# Fitting an antibody to a charged helical surface

A helical surface rich in glutamate and lysine poses a chemical problem. Its side chains are flexible and well solvated, and a binder must repay them for the water it displaces. Here that surface belongs to a DUF305 domain-containing protein from Caulifigura coniformis, and the binder is an antibody Fv. Every structure and every effect on binding described here comes from computation, not experiment.

Target sequence: MVKSMSEMNDMMAKHLGKKDPEFEKRFIDLMIPHHEGAVVMAQQALKEANRPELKKMAEEIIAAQEKEIEQLKKWRRDWYGQKQP

Starting design: VH: DVQLQESGPSLVKPSQTLSLTCSVTGDSVKNIDLSWIRKFPGNRLEYMGYVFSDGMKYYNPSLKSRISITRDTSKNQYYLDLNSVTTEDTATYYCANELLTYWGQGTLVTVSA VL: DIVLTQSPATLSVTPGNSVSLSCRASQSVKNYLHWYQQKSHESPRLLIKFADILESGIPSRFSGSGSGTDFTLSINSVETEDFGMYFCQQSRDMPRTFGGGTKLEIK

Modelled complex:
Amino acid sequence: MVKSMSEMNDMMAKHLGKKDPEFEKRFIDLMIPHHEGAVVMAQQALKEANRPELKKMAEEIIAAQEKEIEQLKKWRRDWYGQKQP
Amino acid sequence: DVQLQESGPSLVKPSQTLSLTCSVTGDSVKNIDLSWIRKFPGNRLEYMGYVFSDGMKYYNPSLKSRISITRDTSKNQYYLDLNSVTTEDTATYYCANELLTYWGQGTLVTVSA
Amino acid sequence: DIVLTQSPATLSVTPGNSVSLSCRASQSVKNYLHWYQQKSHESPRLLIKFADILESGIPSRFSGSGSGTDFTLSINSVETEDFGMYFCQQSRDMPRTFGGGTKLEIK
Repeated sequence: MVKSMSEMNDMMAKHLGKKDPEFEKRFIDLMIPHHEGAVVMAQQALKEANRPELKKMAEEIIAAQEKEIEQLKKWRRDWYGQKQP
Repeated sequence: DVQLQESGPSLVKPSQTLSLTCSVTGDSVKNIDLSWIRKFPGNRLEYMGYVFSDGMKYYNPSLKSRISITRDTSKNQYYLDLNSVTTEDTATYYCANELLTYWGQGTLVTVSA
Repeated sequence: DIVLTQSPATLSVTPGNSVSLSCRASQSVKNYLHWYQQKSHESPRLLIKFADILESGIPSRFSGSGSGTDFTLSINSVETEDFGMYFCQQSRDMPRTFGGGTKLEIK
């Protein structure tokens, strides 16, 4: 489980790659679904966790990640038009 | 606890600028991402825009260049300016956090000659 | 803009009975659909976030379900304090949009 997550992180870094004219677009397009994954995990923690301190952290994760998703989506739209969410 | 309260004129003439204040207590506006929402007669709600605490903004395209959301950290207030108003801008105006989990009381603004 | 269509526009119910309110989105909002209650002369109050997560402090007789385009708010054993307007709101796409509301009233 943790090993497969590490392999996915390595794959994302490889796909992001190096500087070229599309680097920022790739960053946005990879980072949005990555952030959405964190939000999904935090939502599940709100449903299934018992410890209040973990539920509090989950709410903070959702708030922070959604804010960054909104910023990434705005940049994607402003810089490249409406090809991605 | 964070609390929000709207204030401003209840009557504005057409073609003028509607200016409202959202006063924040319980935390600094530096830590608060803020939204403005309005409710028209007939119960239609419209999301007007937001400002993140770092200054990033979003304005609903339906309001185009008429809207401005600003803040003053020394007064701990956010502001809404809506220029060139018409009677169609008559609504109850709310400020809320960006996630819409806590809201002010709302203030009715009537646009009438 | 994503259009949220709420039905019925008005729902009459006898206290103690259960009801379901519908919200349909014009395109998928995944689970980014939230439910608000607004009573006369009050501000909206968040009930359900992300389709099915009950907001802290909200009675457990409220529940949400659905994903994608079709969502339901259920109220089990309606109490007299539950009468008022109910709005769905999506936060998947900008601009964020609200449904037209369902008025819950005493039968």

Binder residues are marked heavy or light, and all others belong to the target. Numbering runs sequentially along each chain. Each candidate is compared with the baseline, the best design so far.

## Around target Lys74 and Glu66

Does heavy Lys57→Phe damage binding to the target? It doesn't; predicted binding improves greatly. The starting design has no reliable placement, whereas this candidate docks with a backbone hydrogen bond between heavy Phe57 and Lys74. That bond needs no ring, so the benefit may come from removing a positive charge near the target lysine. The swap is kept.

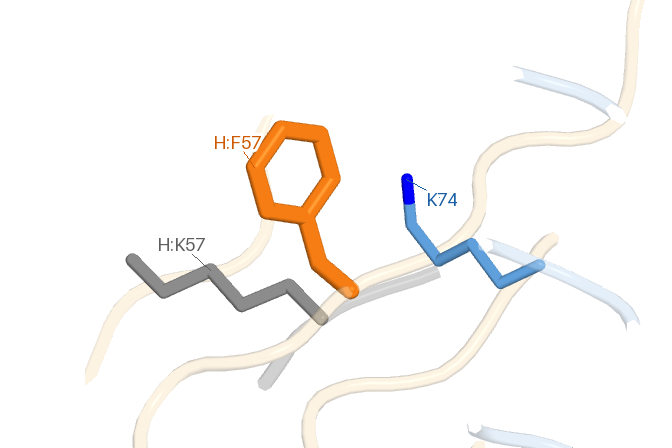
Heavy Lys57→Phe beside Lys74, with the old side chain gray, the new one orange and target residues blue. Dashes in these pictures mark polar contacts in a single prediction; the text goes by what most predictions agree on, which may be fewer bonds.

Should light Tyr32→Lys be considered a gain-of-binding swap? Yes, it gains binding in the model. The tyrosine rests against Glu66 and hydrogen-bonds to it, while the lysine forms salt bridges with both Glu36 and Glu66. Light Lys30 and light Arg92 lose their bridges to Glu36, suggesting that one well-placed charge serves this acidic patch better. Light Lys32 joins the baseline.

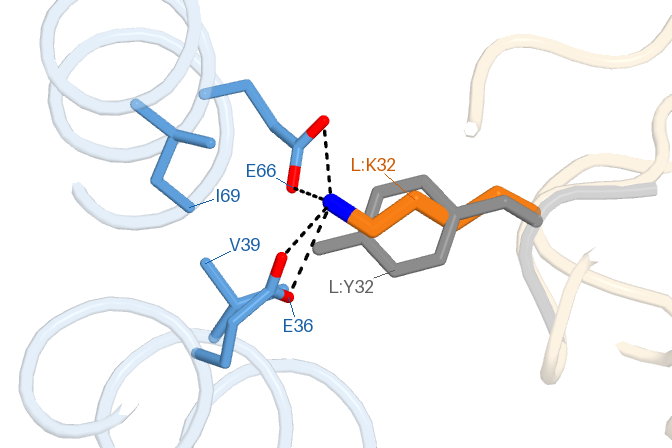
Light Tyr32→Lys with target Glu36, Val39, Glu66 and Ile69.

## The helix face from target Ile62 to Arg77

With budget only for swaps that improve binding, does heavy Leu99→Gln qualify? It doesn't; computed binding drops sharply. Both side chains lie against Ala63, but a polar amide probably suits its methyl group less well. Heavy Phe52 and heavy Asp54 also lose Gln71, and heavy Met56 loses Trp75.

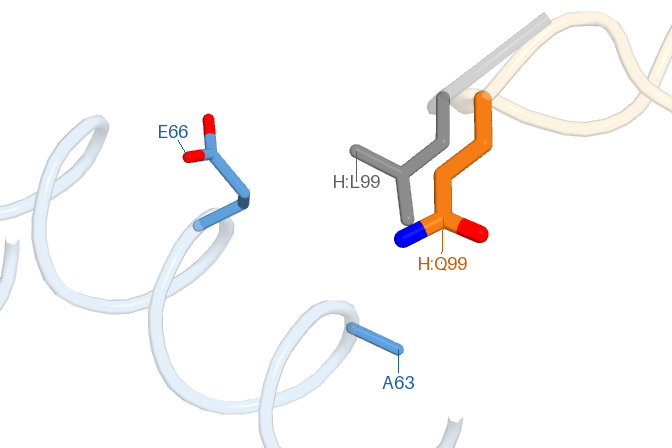
Heavy Leu99→Gln with target Ala63 and Glu66.

Might light Phe50→Leu bind the target more poorly? Yes, much poorer binding is expected. The ring lies across Gln43, Ile62 and Glu66, and with leucine the antibody has no dependable placement. Hydrophobicity alone seems insufficient here.

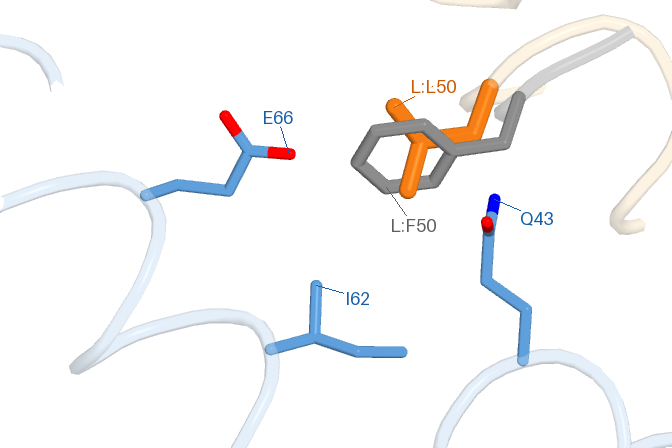
Light Phe50→Leu with target Gln43, Ile62 and Glu66.

Does heavy Tyr50→Asn harm binding? It does; predicted binding suffers badly. Tyrosine both presses against Glu70 and hydrogen-bonds to it, while asparagine, probably too short, makes no lasting contact. Packing against Glu66, Gln71 and Trp75 is lost elsewhere too.

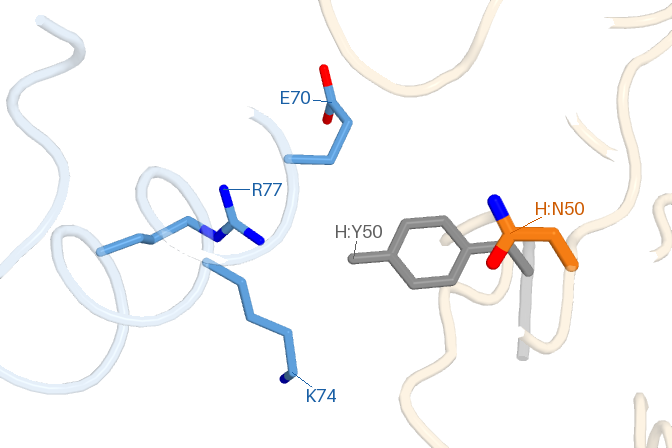
Heavy Tyr50→Asn with target Glu70, Lys74 and Arg77.

Should heavy Phe52→Leu with heavy Leu99→Phe count as a gain? No, the pair is predicted to lose a great deal of binding. Heavy Phe52 covers Lys67, Glu70 and Gln71, but leucine keeps only Lys67. The new ring at heavy 99 adds Glu66 to the Ala63 contact, yet other contacts vanish, including the hydrogen bond from heavy Asp54 to Gln71. Neither swap can be blamed alone.

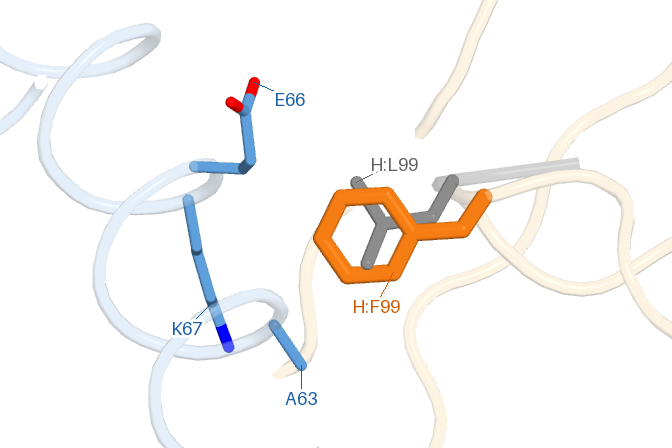
Heavy Leu99→Phe with target Ala63, Glu66 and Lys67.

If only improvements are worth making, does heavy Tyr58→Leu qualify? It doesn't; modelled binding falls steeply. The tyrosine merely grazes Arg77, yet without it no convincing complex forms. The contacts don't explain so large a loss, though the ring may support its loop.

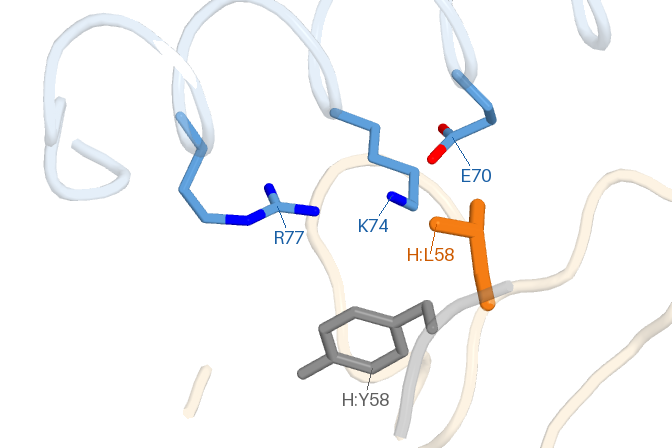
Heavy Tyr58→Leu with target Glu70, Lys74 and Arg77.

Might light Met94→Gly bind less well? Yes, far weaker binding is expected. Methionine lies against Glu70 and Arg77, and glycine has no side chain to replace it. Heavy Met56 picks up Glu70, but heavy Tyr50 loses its packing there, heavy Phe52 and heavy Asp54 let go of Gln71, and light Lys32 ends up near the like-charged Lys73. The interface appears to shift.

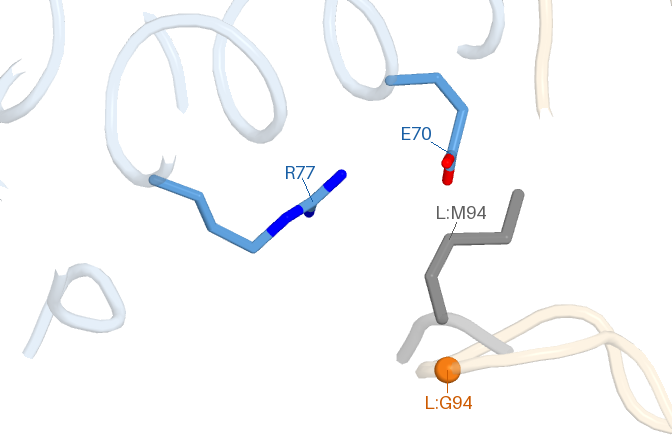
Light Met94→Gly with target Glu70 and Arg77.

## Around target Gln43 and Lys67

Is light Phe50→Arg damaging? It is; computed binding suffers severely. The packing on Gln43, Ile62 and Glu66 gives way to an uncertain placement. Arginine could in principle pair with Glu66, but like leucine it apparently cannot replace the aromatic face.

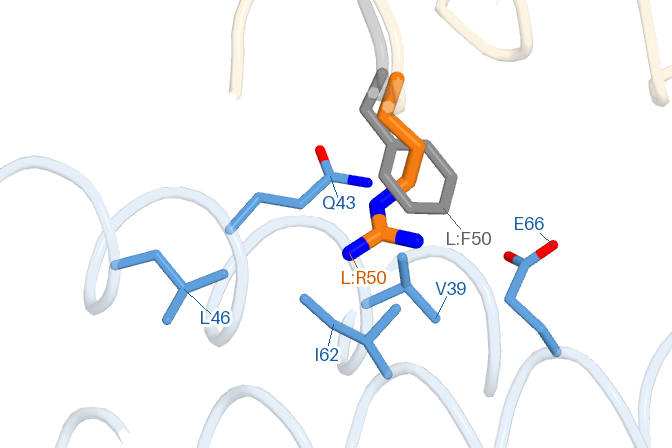
Light Phe50→Arg laid onto the earlier design's pose, with target Gln43, Leu46, Ile62 and Glu66.

Should heavy Asp33→Tyr be considered a gain? No, it loses much of its predicted binding. Aspartate nestles against Lys67 and forms a salt bridge with it, whereas the tyrosine candidate cannot be docked reliably. Lost charge, added bulk or both could be responsible.

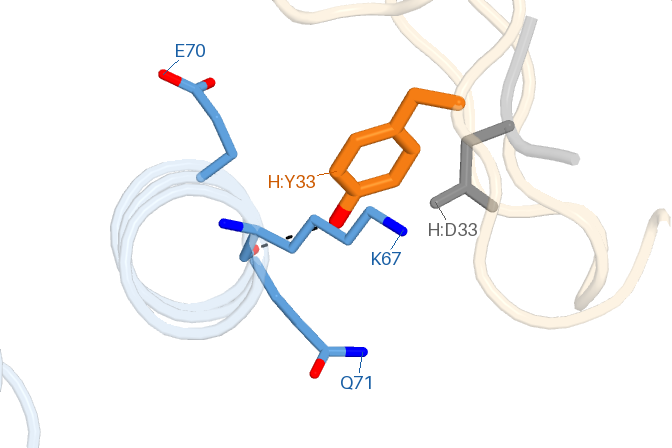
Heavy Asp33→Tyr with target Lys67, Glu70 and Gln71.

Does heavy Ser53→Asp with light Phe50→Gly earn a place in a budget reserved for improvements? It doesn't; predicted binding goes far down. The serine only brushes Lys67, the ring spans Gln43, Ile62 and Glu66, and replacing both leaves no trustworthy pose. Earlier swaps at light 50 suggest that losing the ring is enough, so the aspartate's effect is unknown.

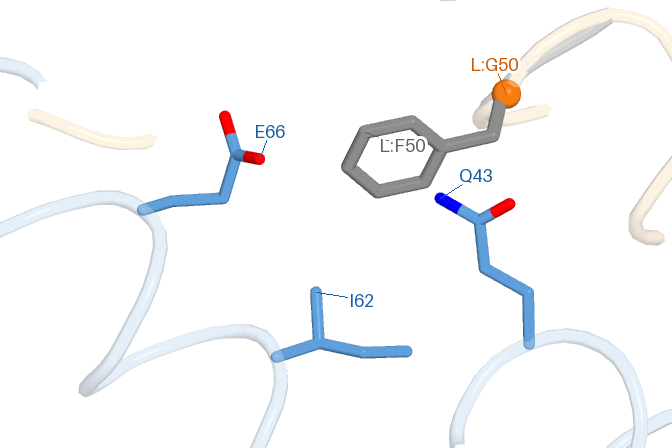
Light Phe50→Gly laid onto the earlier design's pose, with target Gln43, Ile62 and Glu66.

Might light Asn31→Leu with light Arg92→Tyr bind more poorly? Yes, a large loss is expected. Leucine cannot make the asparagine's hydrogen bond to Gln43 and hardly reaches that residue. Tyrosine keeps the backbone hydrogen bond to Lys73 and removes a like charge beside it, but light Met94 loses Arg77. Any electrostatic relief seems outweighed, though the two effects cannot be separated.

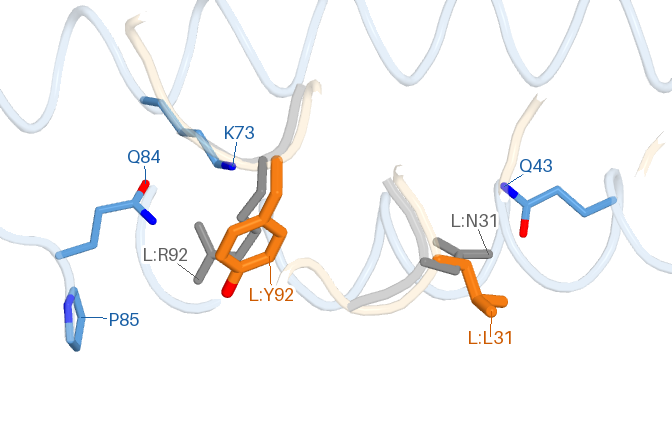
Light Arg92→Tyr and light Asn31→Leu with target Gln43, Lys73, Gln84 and Pro85.

## The heavy loops along target Ala63 to Gln71

Does heavy Phe52→Met with light Asp93→Phe damage binding? It does; modelled binding suffers greatly. Methionine only skims Glu70 where the ring covers Lys67, Glu70 and Gln71. Light 93 gives up a faint contact with Gln84, and packing on Trp75 and Arg77 is lost elsewhere. The missing heavy ring is a plausible cause, but it is not tested alone.

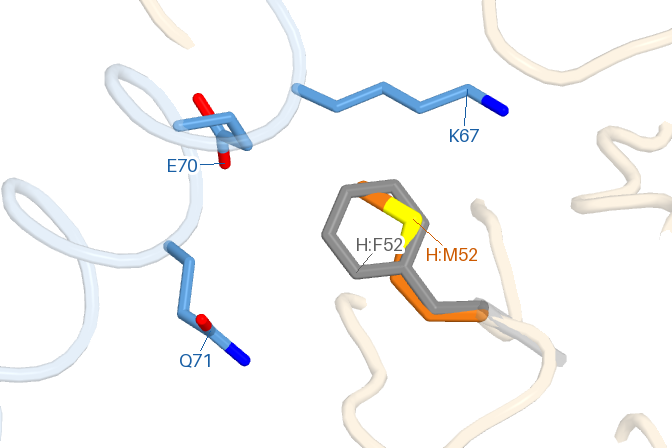
Heavy Phe52→Met with target Lys67, Glu70 and Gln71.

Is heavy Tyr58→Pro with heavy Leu99→Pro a gain-of-binding candidate? No, it is predicted to lose binding by a wide margin. Heavy 58 trades a glancing contact with Arg77 for one with Glu70, and heavy 99 leaves Ala63. Proline restricts the backbone and may distort either loop, which would fit the packing lost elsewhere on Glu70 and Trp75.

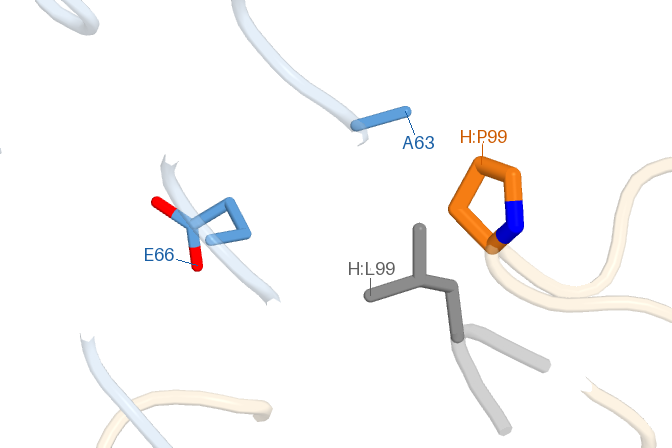
Heavy Leu99→Pro with target Ala63 and Glu66.

On a budget for improvements only, does heavy Ser53→Asn with heavy Glu98→Trp qualify? It qualifies; predicted binding goes up. Asparagine turns a marginal contact with Lys67 into a hydrogen bond. Tryptophan settles against Glu70, which the glutamate scarcely touches, plausibly adding surface while removing repulsion between acids. This candidate alone cannot divide the credit, and both swaps enter the baseline.

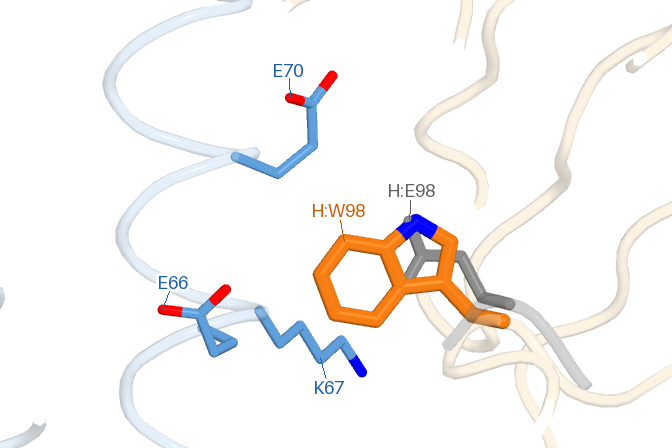
Heavy Glu98→Trp with target Glu66, Lys67 and Glu70.

Might heavy Phe52→Glu with light Asp52→Glu weaken binding? Yes, it is expected to be far poorer. The light swap preserves a salt bridge to Lys47, while the heavy swap reduces broad packing to a brush with Lys67. Heavy Tyr50 also loses Glu70, and heavy Asn53 loses its bond to Lys67. This points toward the heavy swap without proving it.

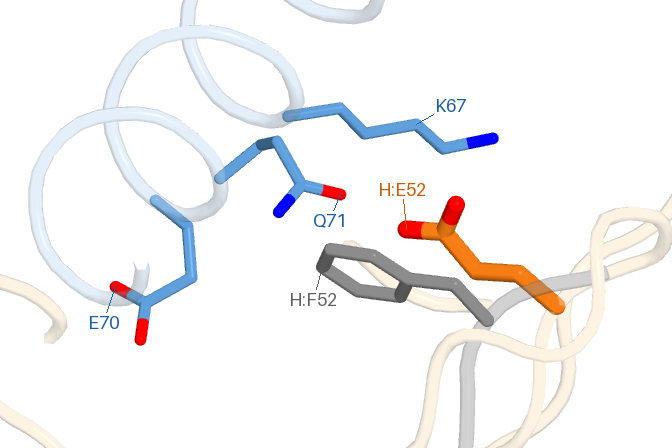
Heavy Phe52→Glu with target Lys67, Glu70 and Gln71.

Does heavy Asn53→Val hurt binding? It doesn't; computed binding stays about the same. Valine gives up the hydrogen bond and only grazes Lys67. That bond therefore seems dispensable, which suggests that heavy Trp98 supplies most of the earlier pair's gain. The baseline keeps its asparagine.

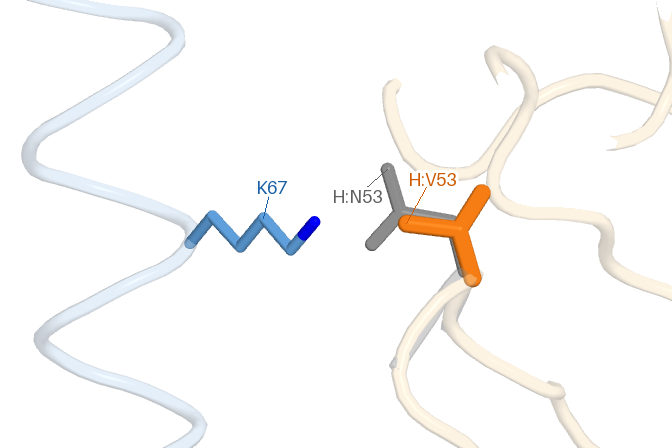
Heavy Asn53→Val with target Lys67.

## The whole interface

The best design carries heavy Lys57→Phe, heavy Ser53→Asn, heavy Glu98→Trp and light Tyr32→Lys. It has a confidently modelled interface and is predicted to bind far better than the start.

Final design: VH: DVQLQESGPSLVKPSQTLSLTCSVTGDSVKNIDLSWIRKFPGNRLEYMGYVFNDGMFYYNPSLKSRISITRDTSKNQYYLDLNSVTTEDTATYYCANWLLTYWGQGTLVTVSA VL: DIVLTQSPATLSVTPGNSVSLSCRASQSVKNKLHWYQQKSHESPRLLIKFADILESGIPSRFSGSGSGTDFTLSINSVETEDFGMYFCQQSRDMPRTFGGGTKLEIK

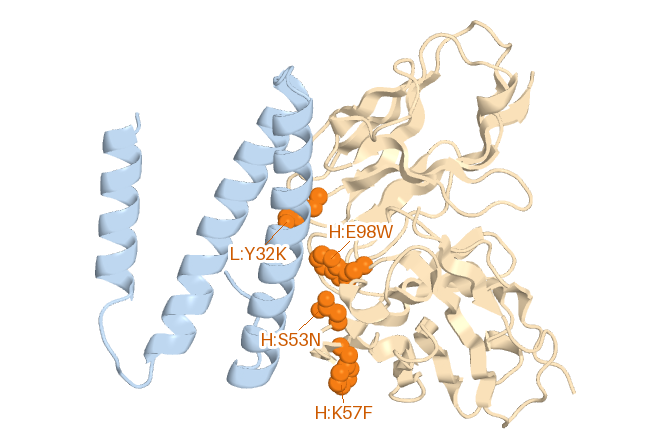
The final complex, with the target pale blue, the binder pale orange and side chains that differ from the start as orange spheres.

The predictions favor aromatic rings laid against this target's long polar side chains: heavy Tyr50 and heavy Trp98 on Glu70, heavy Phe52 across Lys67, Glu70 and Gln71, and light Phe50 across Gln43, Ile62 and Glu66. They also favor nonpolar leucine at heavy 99, facing Ala63, and phenylalanine over lysine at heavy 57.

Around these rings, the favored charges have definite partners: light Lys32 with Glu36 and Glu66, and heavy Asp33 with Lys67. The model also pairs light Lys49 with Glu59 and light Asp52 with Lys47, with hydrogen bonds from light Asn31 to Gln43 and heavy Asp54 to Gln71, though no candidate isolates these. Heavy 53 accepts asparagine or valine.

The predictions disfavor trading the contacting rings for aliphatic, polar or charged side chains, and putting prolines into the heavy loops. They also caution against shrinking heavy Tyr58 or light Met94, which seem to matter more than their modest contacts suggest.